Mutations in a minibinder against archaeal ribosomal protein uL23

A lone histidine sits on a strand at one side of the binding site on archaeal uL23, a protein of the large ribosomal subunit. From there the site runs across hydrophobic strand residues to a helix, with a lysine-rich turn nearby. The starting design was a helical minibinder of 94 residues. All structures and outcomes here are predictions, with no affinity measurements behind them.

Target sequence: MKRTIILEKVKATEKVVRQIETENVLVFVVDRSISKPEIKKEVENVFDVEVQKVRTHTSKNKKIAYVKLKPEFVAADVATKLGVI

Starting binder sequence: SEPEFLDRLLDMVDAYEEIKKENPGKSPVEILQLLLERNPKLRSFFASTVRKAVKGEVNLQPVYAALSAMVDSEEELAELVRYFNEQMEIAAAQ

Modelled complex:
């Protein structure tokens, strides 16, 4: 799995911060061949979380994965540790 | 539209990877600058994305995910993010 966003300083809008907090979703770019169950397993292993749902947008060579965490886990905390926020 | 936006983001990741292969040893920012120099469509897309980011009119999560996919380390990602933020500052001053 490619690393999530790592940012030293981010000018995130209130909408972006609120969206992460409200939706509890992390976003990744992965190889097209990686399936939703595989994405779930890898995210759970890498970040030590539990995933509720995976949605994807697939293009020619890659896909964007929207990974919603179970309510017991907070996507904003993971994003903060990774420097996204 | 959102699907078209995501397609262009992933086009940028693909183009970045191709240029990186051709230019071992160049920094992430140098590779991105070559990408934009060689690809007018992606250059226009990048400029539009920067302007929308200044206005808060784009979801930045997939943008940051795309930048992260271009590089292999936290240090390299920080270079691309710094460059993106600098472009936003320049655009905001216009």
């Amino acid at each position: 799995m490619k690393r999530t966003i790592i940012l030293e300083k981010v000018k995130a809008t209130e909408k972006v911060v609120r969206q992460i907090e409200t939706e509890n979703v992390l976003v990744f770019v992965v190889d097209r061949s990686i399936s939703k169950p595989e994405i779930k397993k890898e995210v759970e292993n890498v970040f030590d979380v539990e995933v509720q749902k995976v949605r994807t947008h697939t293009s020619k060579n890659k896909k964007i994965a929207y990974v919603k965490l179970k309510p017991e886990f907070v996507a904003a905390d993971v994003a903060t540790k990774l420097g996204v926020i | 539209s959102e699907p078209e936006f995501l397609d262009r983001l992933l086009d940028m990741v693909d183009a970045y990877e191709e240029i990186k292969k051709e230019n071992p040893g160049k920094s992430p920012v140098e590779i991105l600058q070559l990408l934009l120099e060689r690809n007018p469509k992606l250059r226009s897309f990048f400029a539009s994305t920067v302007r929308k980011a200044v206005k808060g009119e784009v979801n930045l999560q997939p943008v940051y995910a795309a930048l992260s996919a271009m590089v292999d380390s936290e240090e390299e990602l920080a270079e691309l993010v710094r460059y993106f933020n600098e472009q936003m500052e320049i655009a905001a001053a216009q």

Each variant was made from, and compared with, the best design so far, called the template. All mutations were in the binder.

Y64L+A65V ranked far worse than the starting design. On binder helix 4, A65 had rested against target V27 and F28, while Y64 had no stable partner. The variant could not be placed reliably on the target. Valine may have been too bulky for the alanine's space, although its effect was not separated from that of Y64L.

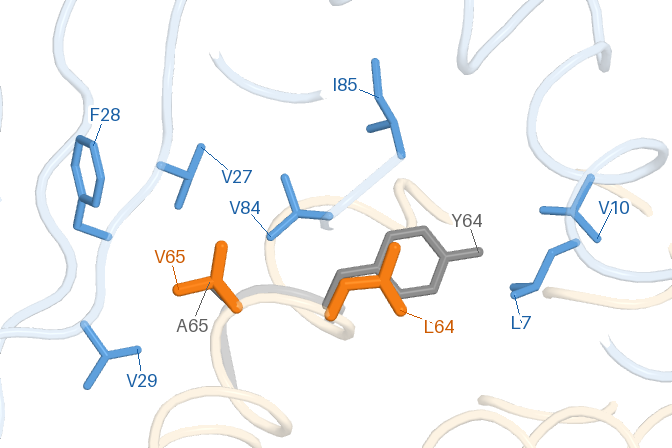
Y64L+A65V near target V27, F28 and V29, with old side chains gray, new ones orange and target residues blue. Dashes in these pictures mark polar contacts in a single prediction; only those that persist from model to model count as bonds in the text.

D7T+D14Y was predicted to be harmful. On helix 1, threonine preserved the hydrogen bond from position 7 to target H57. Tyrosine lay against target K60, giving up D14's hydrogen bond to target N61 and salt bridge with target K62. A new salt bridge between binder D11 and target K60 apparently did not compensate.

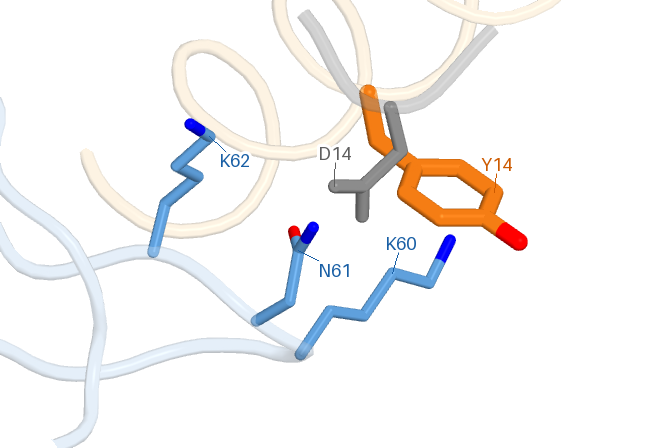
D14Y beside target K60, N61 and K62.

With P62Y+R82K, the design ranked far worse. Tyrosine on helix 4 pressed against target V27 and Y66, which proline had only grazed, and position 82 on helix 5 lost a marginal contact with target E8. The binder moved, gaining a hydrogen bond from its Q61 to the backbone of target V27 but breaking the salt bridge from its D14 to target K62. Accommodating the ring may have displaced the rest of the interface.

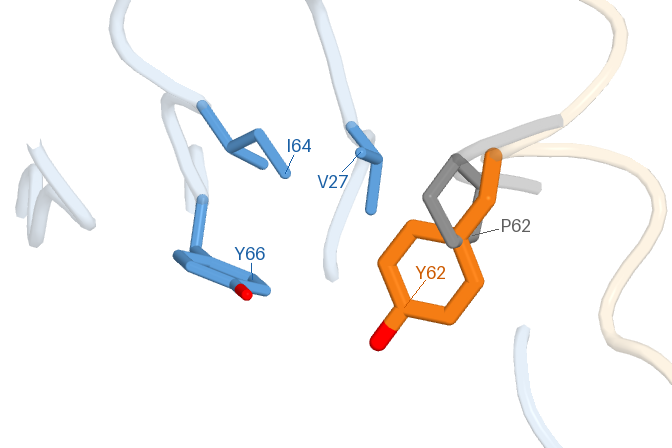
P62Y with target V27, I64 and Y66.

Q61F+S68Q ranked worse. Phenylalanine on helix 4 met target I20 and V27, as glutamine had. Q68 reached further than serine, lying against target T4 and I5 and hydrogen bonding to the backbone of the former. These retained and added contacts did not explain the decline.

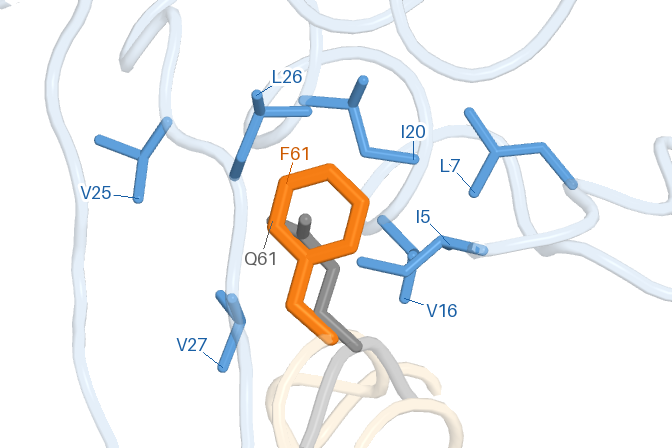
Q61F among target V16, I20 and V27.

N59D+E75K ranked better and became the template. Binder loop position 59 only brushed target Q19 both before and after, and position 75 on helix 5 made no lasting contact. Altered charge, or aspartate capping the start of helix 4, could have contributed, but the contacts did not identify a cause.

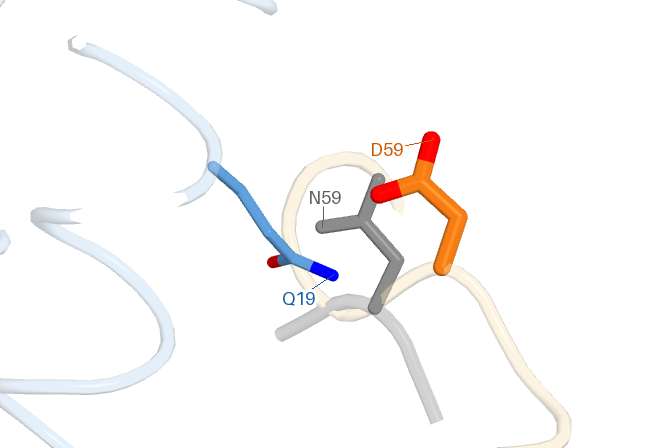
N59D next to target Q19.

The prediction for E17F+E74D was harmful. Phenylalanine removed the salt bridge between helix 1 and target K62 without finding another partner, and the shorter aspartate on helix 5 no longer reached target G83. Either loss could have outweighed a new contact between binder Q61 and target Q19.

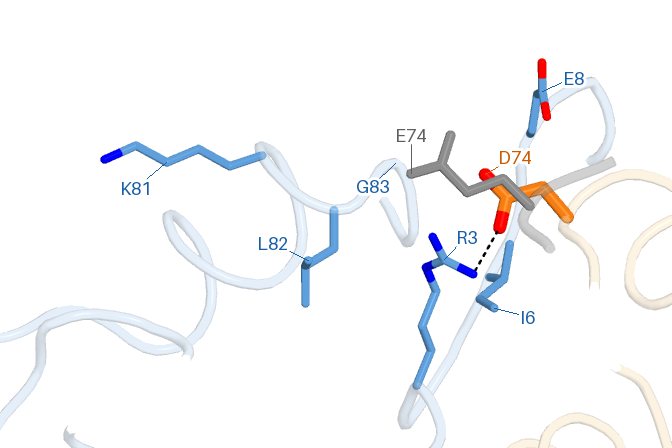
E74D near target K81, L82 and G83.

L6A+L60I ranked far worse, and no dependable model of the complex emerged. In the template, binder L6 had covered target H57 and I64, and binder L60 had met target V16. Alanine probably left a gap beneath helix 1, while isoleucine, which branches close to the backbone, may have fitted helix 4 poorly.

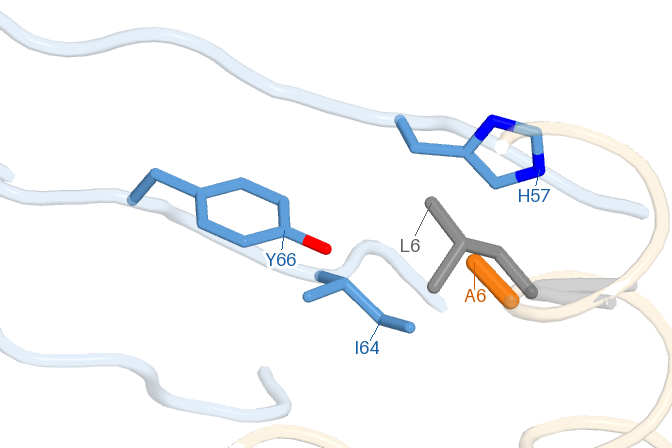
L6A with target H57, I64 and Y66.

Y64N+S68A was predicted to be helpful, and both mutations were carried forward. In this template, binder Y64 had leaned on target V16, whereas asparagine only skimmed target V16 and V84. Position 68 had no stable contact in either form. Binder Q61 gained contact with target Q19, and binder L60 left target V16. Smaller side chains may have let helix 4 settle more comfortably, although neither mutation could be credited alone.

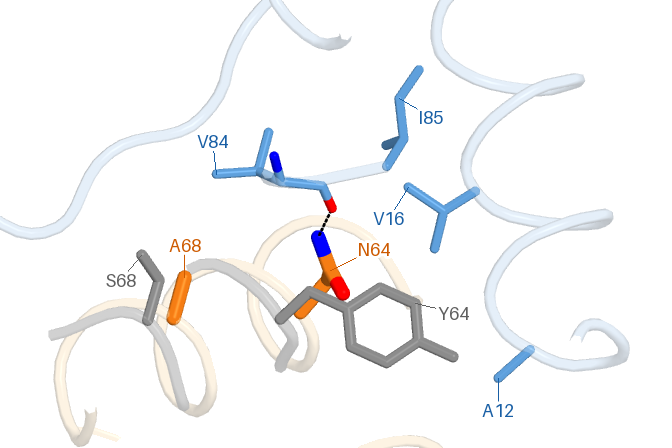
Y64N+S68A near target A12, V16, V84 and I85.

L60T+Q61F ranked far below the new template. Position 60 exchanged target K15 for V16. Phenylalanine kept glutamine's packing partners and added target V16, but could not reproduce its hydrogen bond to the backbone of target V25. The binder repositioned, picking up target I6, K9 and V10 while losing a hydrogen bond that its D59 had by then formed with target Q19. The new contacts seemed to come at the expense of a better overall fit.

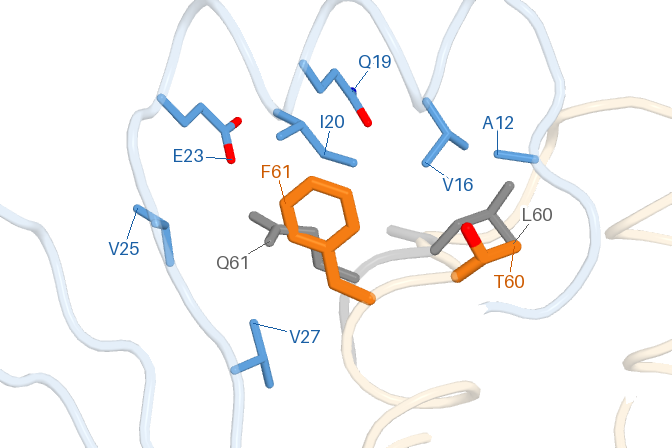
L60T+Q61F facing target V16, Q19, I20 and V27.

E17D+Q61M ranked worse. Aspartate maintained the salt bridge with target K62. Methionine stayed on target I20 and V27 but lost target Q19 and the hydrogen bond to target V25. The binder shifted toward target K2, I6 and L7, and its L60 left target K15. The disturbance appeared centred on helix 4, though a cost from the shorter acid could not be excluded.

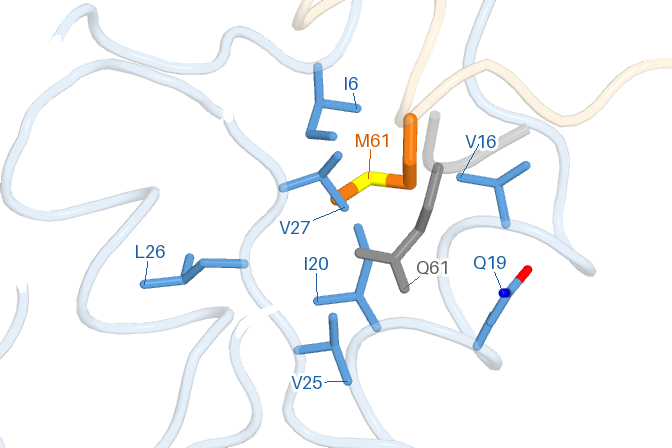
Q61M with target Q19, I20, V25 and V27.

L60K+F84W was predicted to be very harmful. Lysine lay against target V16 instead of target K15, and the binding position changed. Neither residue at position 84, on helix 5, contacted the target consistently. Repulsion from target K15 was one plausible cause, and crowding of the binder by tryptophan another.

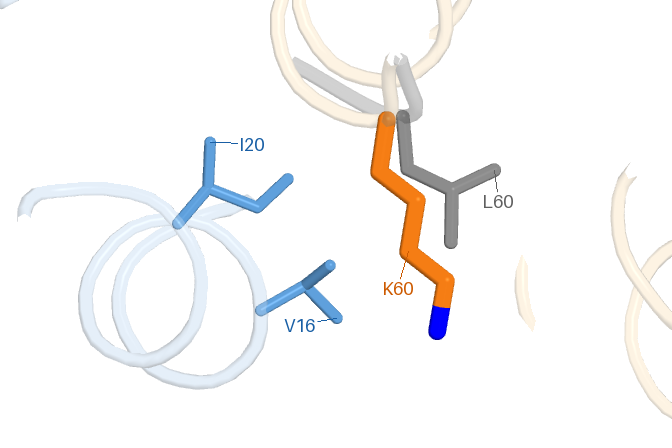
L60K beside target V16 and I20.

A worse ranking followed E74Y+F84I. Tyrosine contacted target K9 in place of target G83, position 84 remained without a stable partner, and binder L60 lost target K15. As with E74D, departure from target G83 accompanied a decline, though again alongside a second mutation.

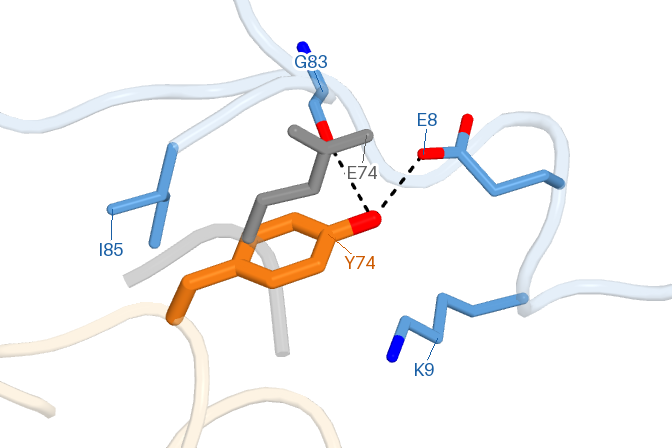
E74Y with target E8, K9, G83 and I85.

E2D+A68G ranked far worse. Position 2 lost only a faint contact with target Y66, and position 68 had no persistent contact to lose, yet the binder moved. Direct contacts explained little. Glycine is a poor helix former and may have loosened helix 4.

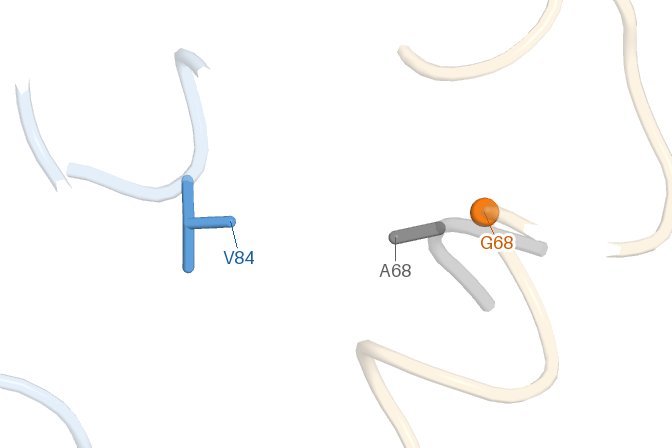
A68G near target V84.

P3L+Q61M was predicted to be harmful. Leucine on helix 1 made fuller contact with target H57 than proline had. Methionine lay across target Q19, I20, V25 and V27, without glutamine's backbone hydrogen bond. As in the earlier methionine variant, the binder shifted and its L60 left target K15, suggesting that extra local packing did not repay the displacement.

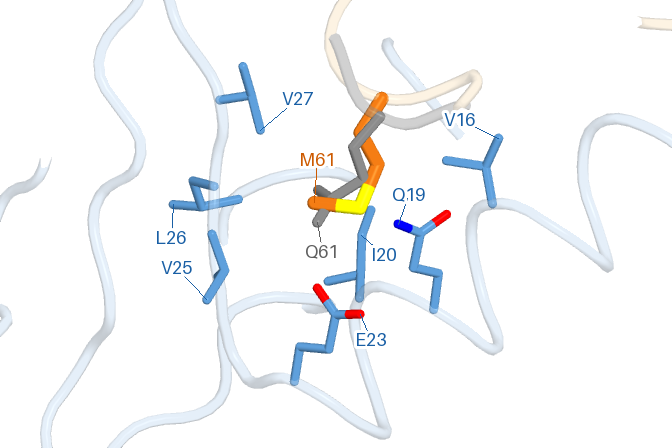
Q61M among target Q19, I20, E23, V25 and V27.

A65I+N85K ranked far worse and yielded no trustworthy placement. Binder N85 on helix 5 had lacked a stable contact, whereas A65 had sat against target V27 and F28. The resemblance to the A65V variant pointed to crowding at position 65 as the likelier cause.

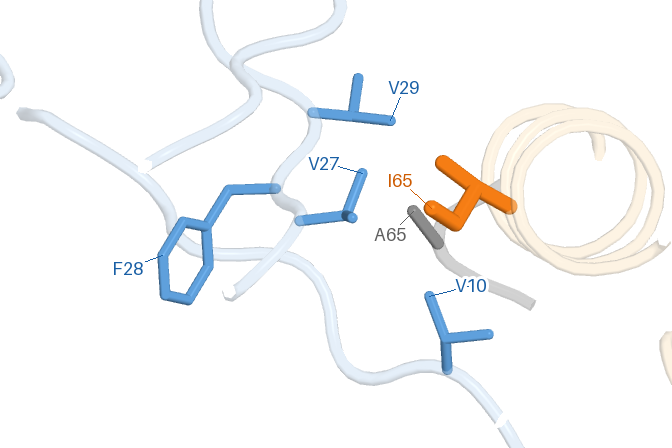
A65I facing target V10, V27, F28 and V29.

Q61L+E74P ranked better and was adopted as the template. Leucine retained target Q19, I20 and V27, and proline retained target G83. The hydrogen bond to target V25 disappeared here too, so its loss alone could not account for the phenylalanine and methionine results. Leucine may have matched this largely hydrophobic patch in shape, or proline may have steadied the start of helix 5.

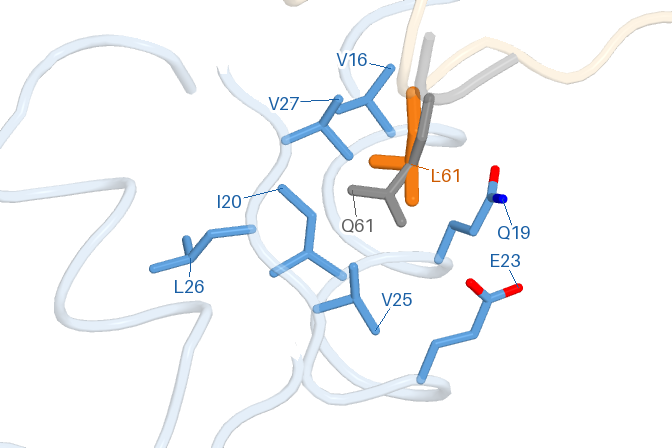
Q61L with target Q19, I20, V25 and V27.

A65T+V81I ranked worse. Threonine contacted target V27 and F28, where alanine in this template met only V27, and position 81 on helix 5 lost a slight contact with target T13. The result was again consistent with limited room at position 65, with a possible added cost from placing a hydroxyl against a hydrophobic surface.

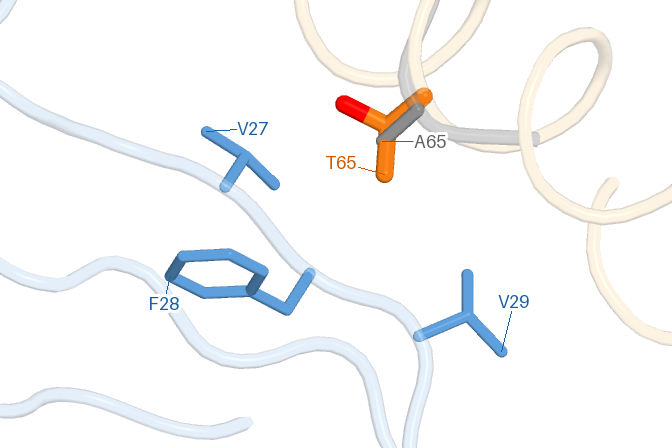
A65T beside target V27, F28 and V29.

The best design overall carried N59D+Q61L+Y64N+S68A+E74P+E75K. It ranked far better than the start, and its interface was predicted with confidence.

Final binder sequence: SEPEFLDRLLDMVDAYEEIKKENPGKSPVEILQLLLERNPKLRSFFASTVRKAVKGEVDLLPVNAALAAMVDSPKELAELVRYFNEQMEIAAAQ

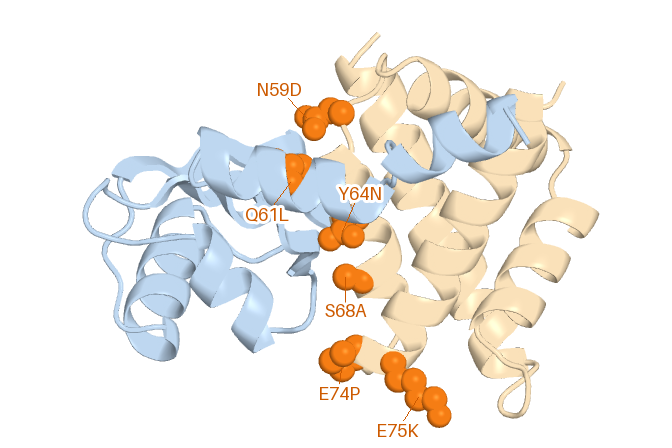
The final complex, with the target pale blue, the binder pale orange and side chains that differ from the start as orange spheres.

The predictions favored a binder that held this target mainly through two helices. On helix 1, leucines at positions 6 and 10 covered the strand surface around target V29, H57 and I64. Binder D7 hydrogen bonded to target H57, and acids at positions 14 and 17 paired with target K62. On helix 4, the preferred arrangement placed L60 against target A12 and K15, L61 against target Q19, I20 and V27, and small alanines at 65 and 69 against target V27 and V29. Short polar residues completed the final interface, with binder D59 hydrogen bonding to target Q19 and binder N64 to the backbone of target V84. Helix 5 added contacts with target A12, G83 and V84.

The predictions disfavored variants with larger, branched residues at binder position 65, a shortened L6, replacements for L60, phenylalanine or methionine at 61, tyrosine at 62, glycine at 68, or aromatic rings in place of the acids facing target K62. Because mutations came in pairs, each of these preferences remained an inference. Overall, the models favored compact side chains that preserved the seating of both helices over larger ones that simply added contacts.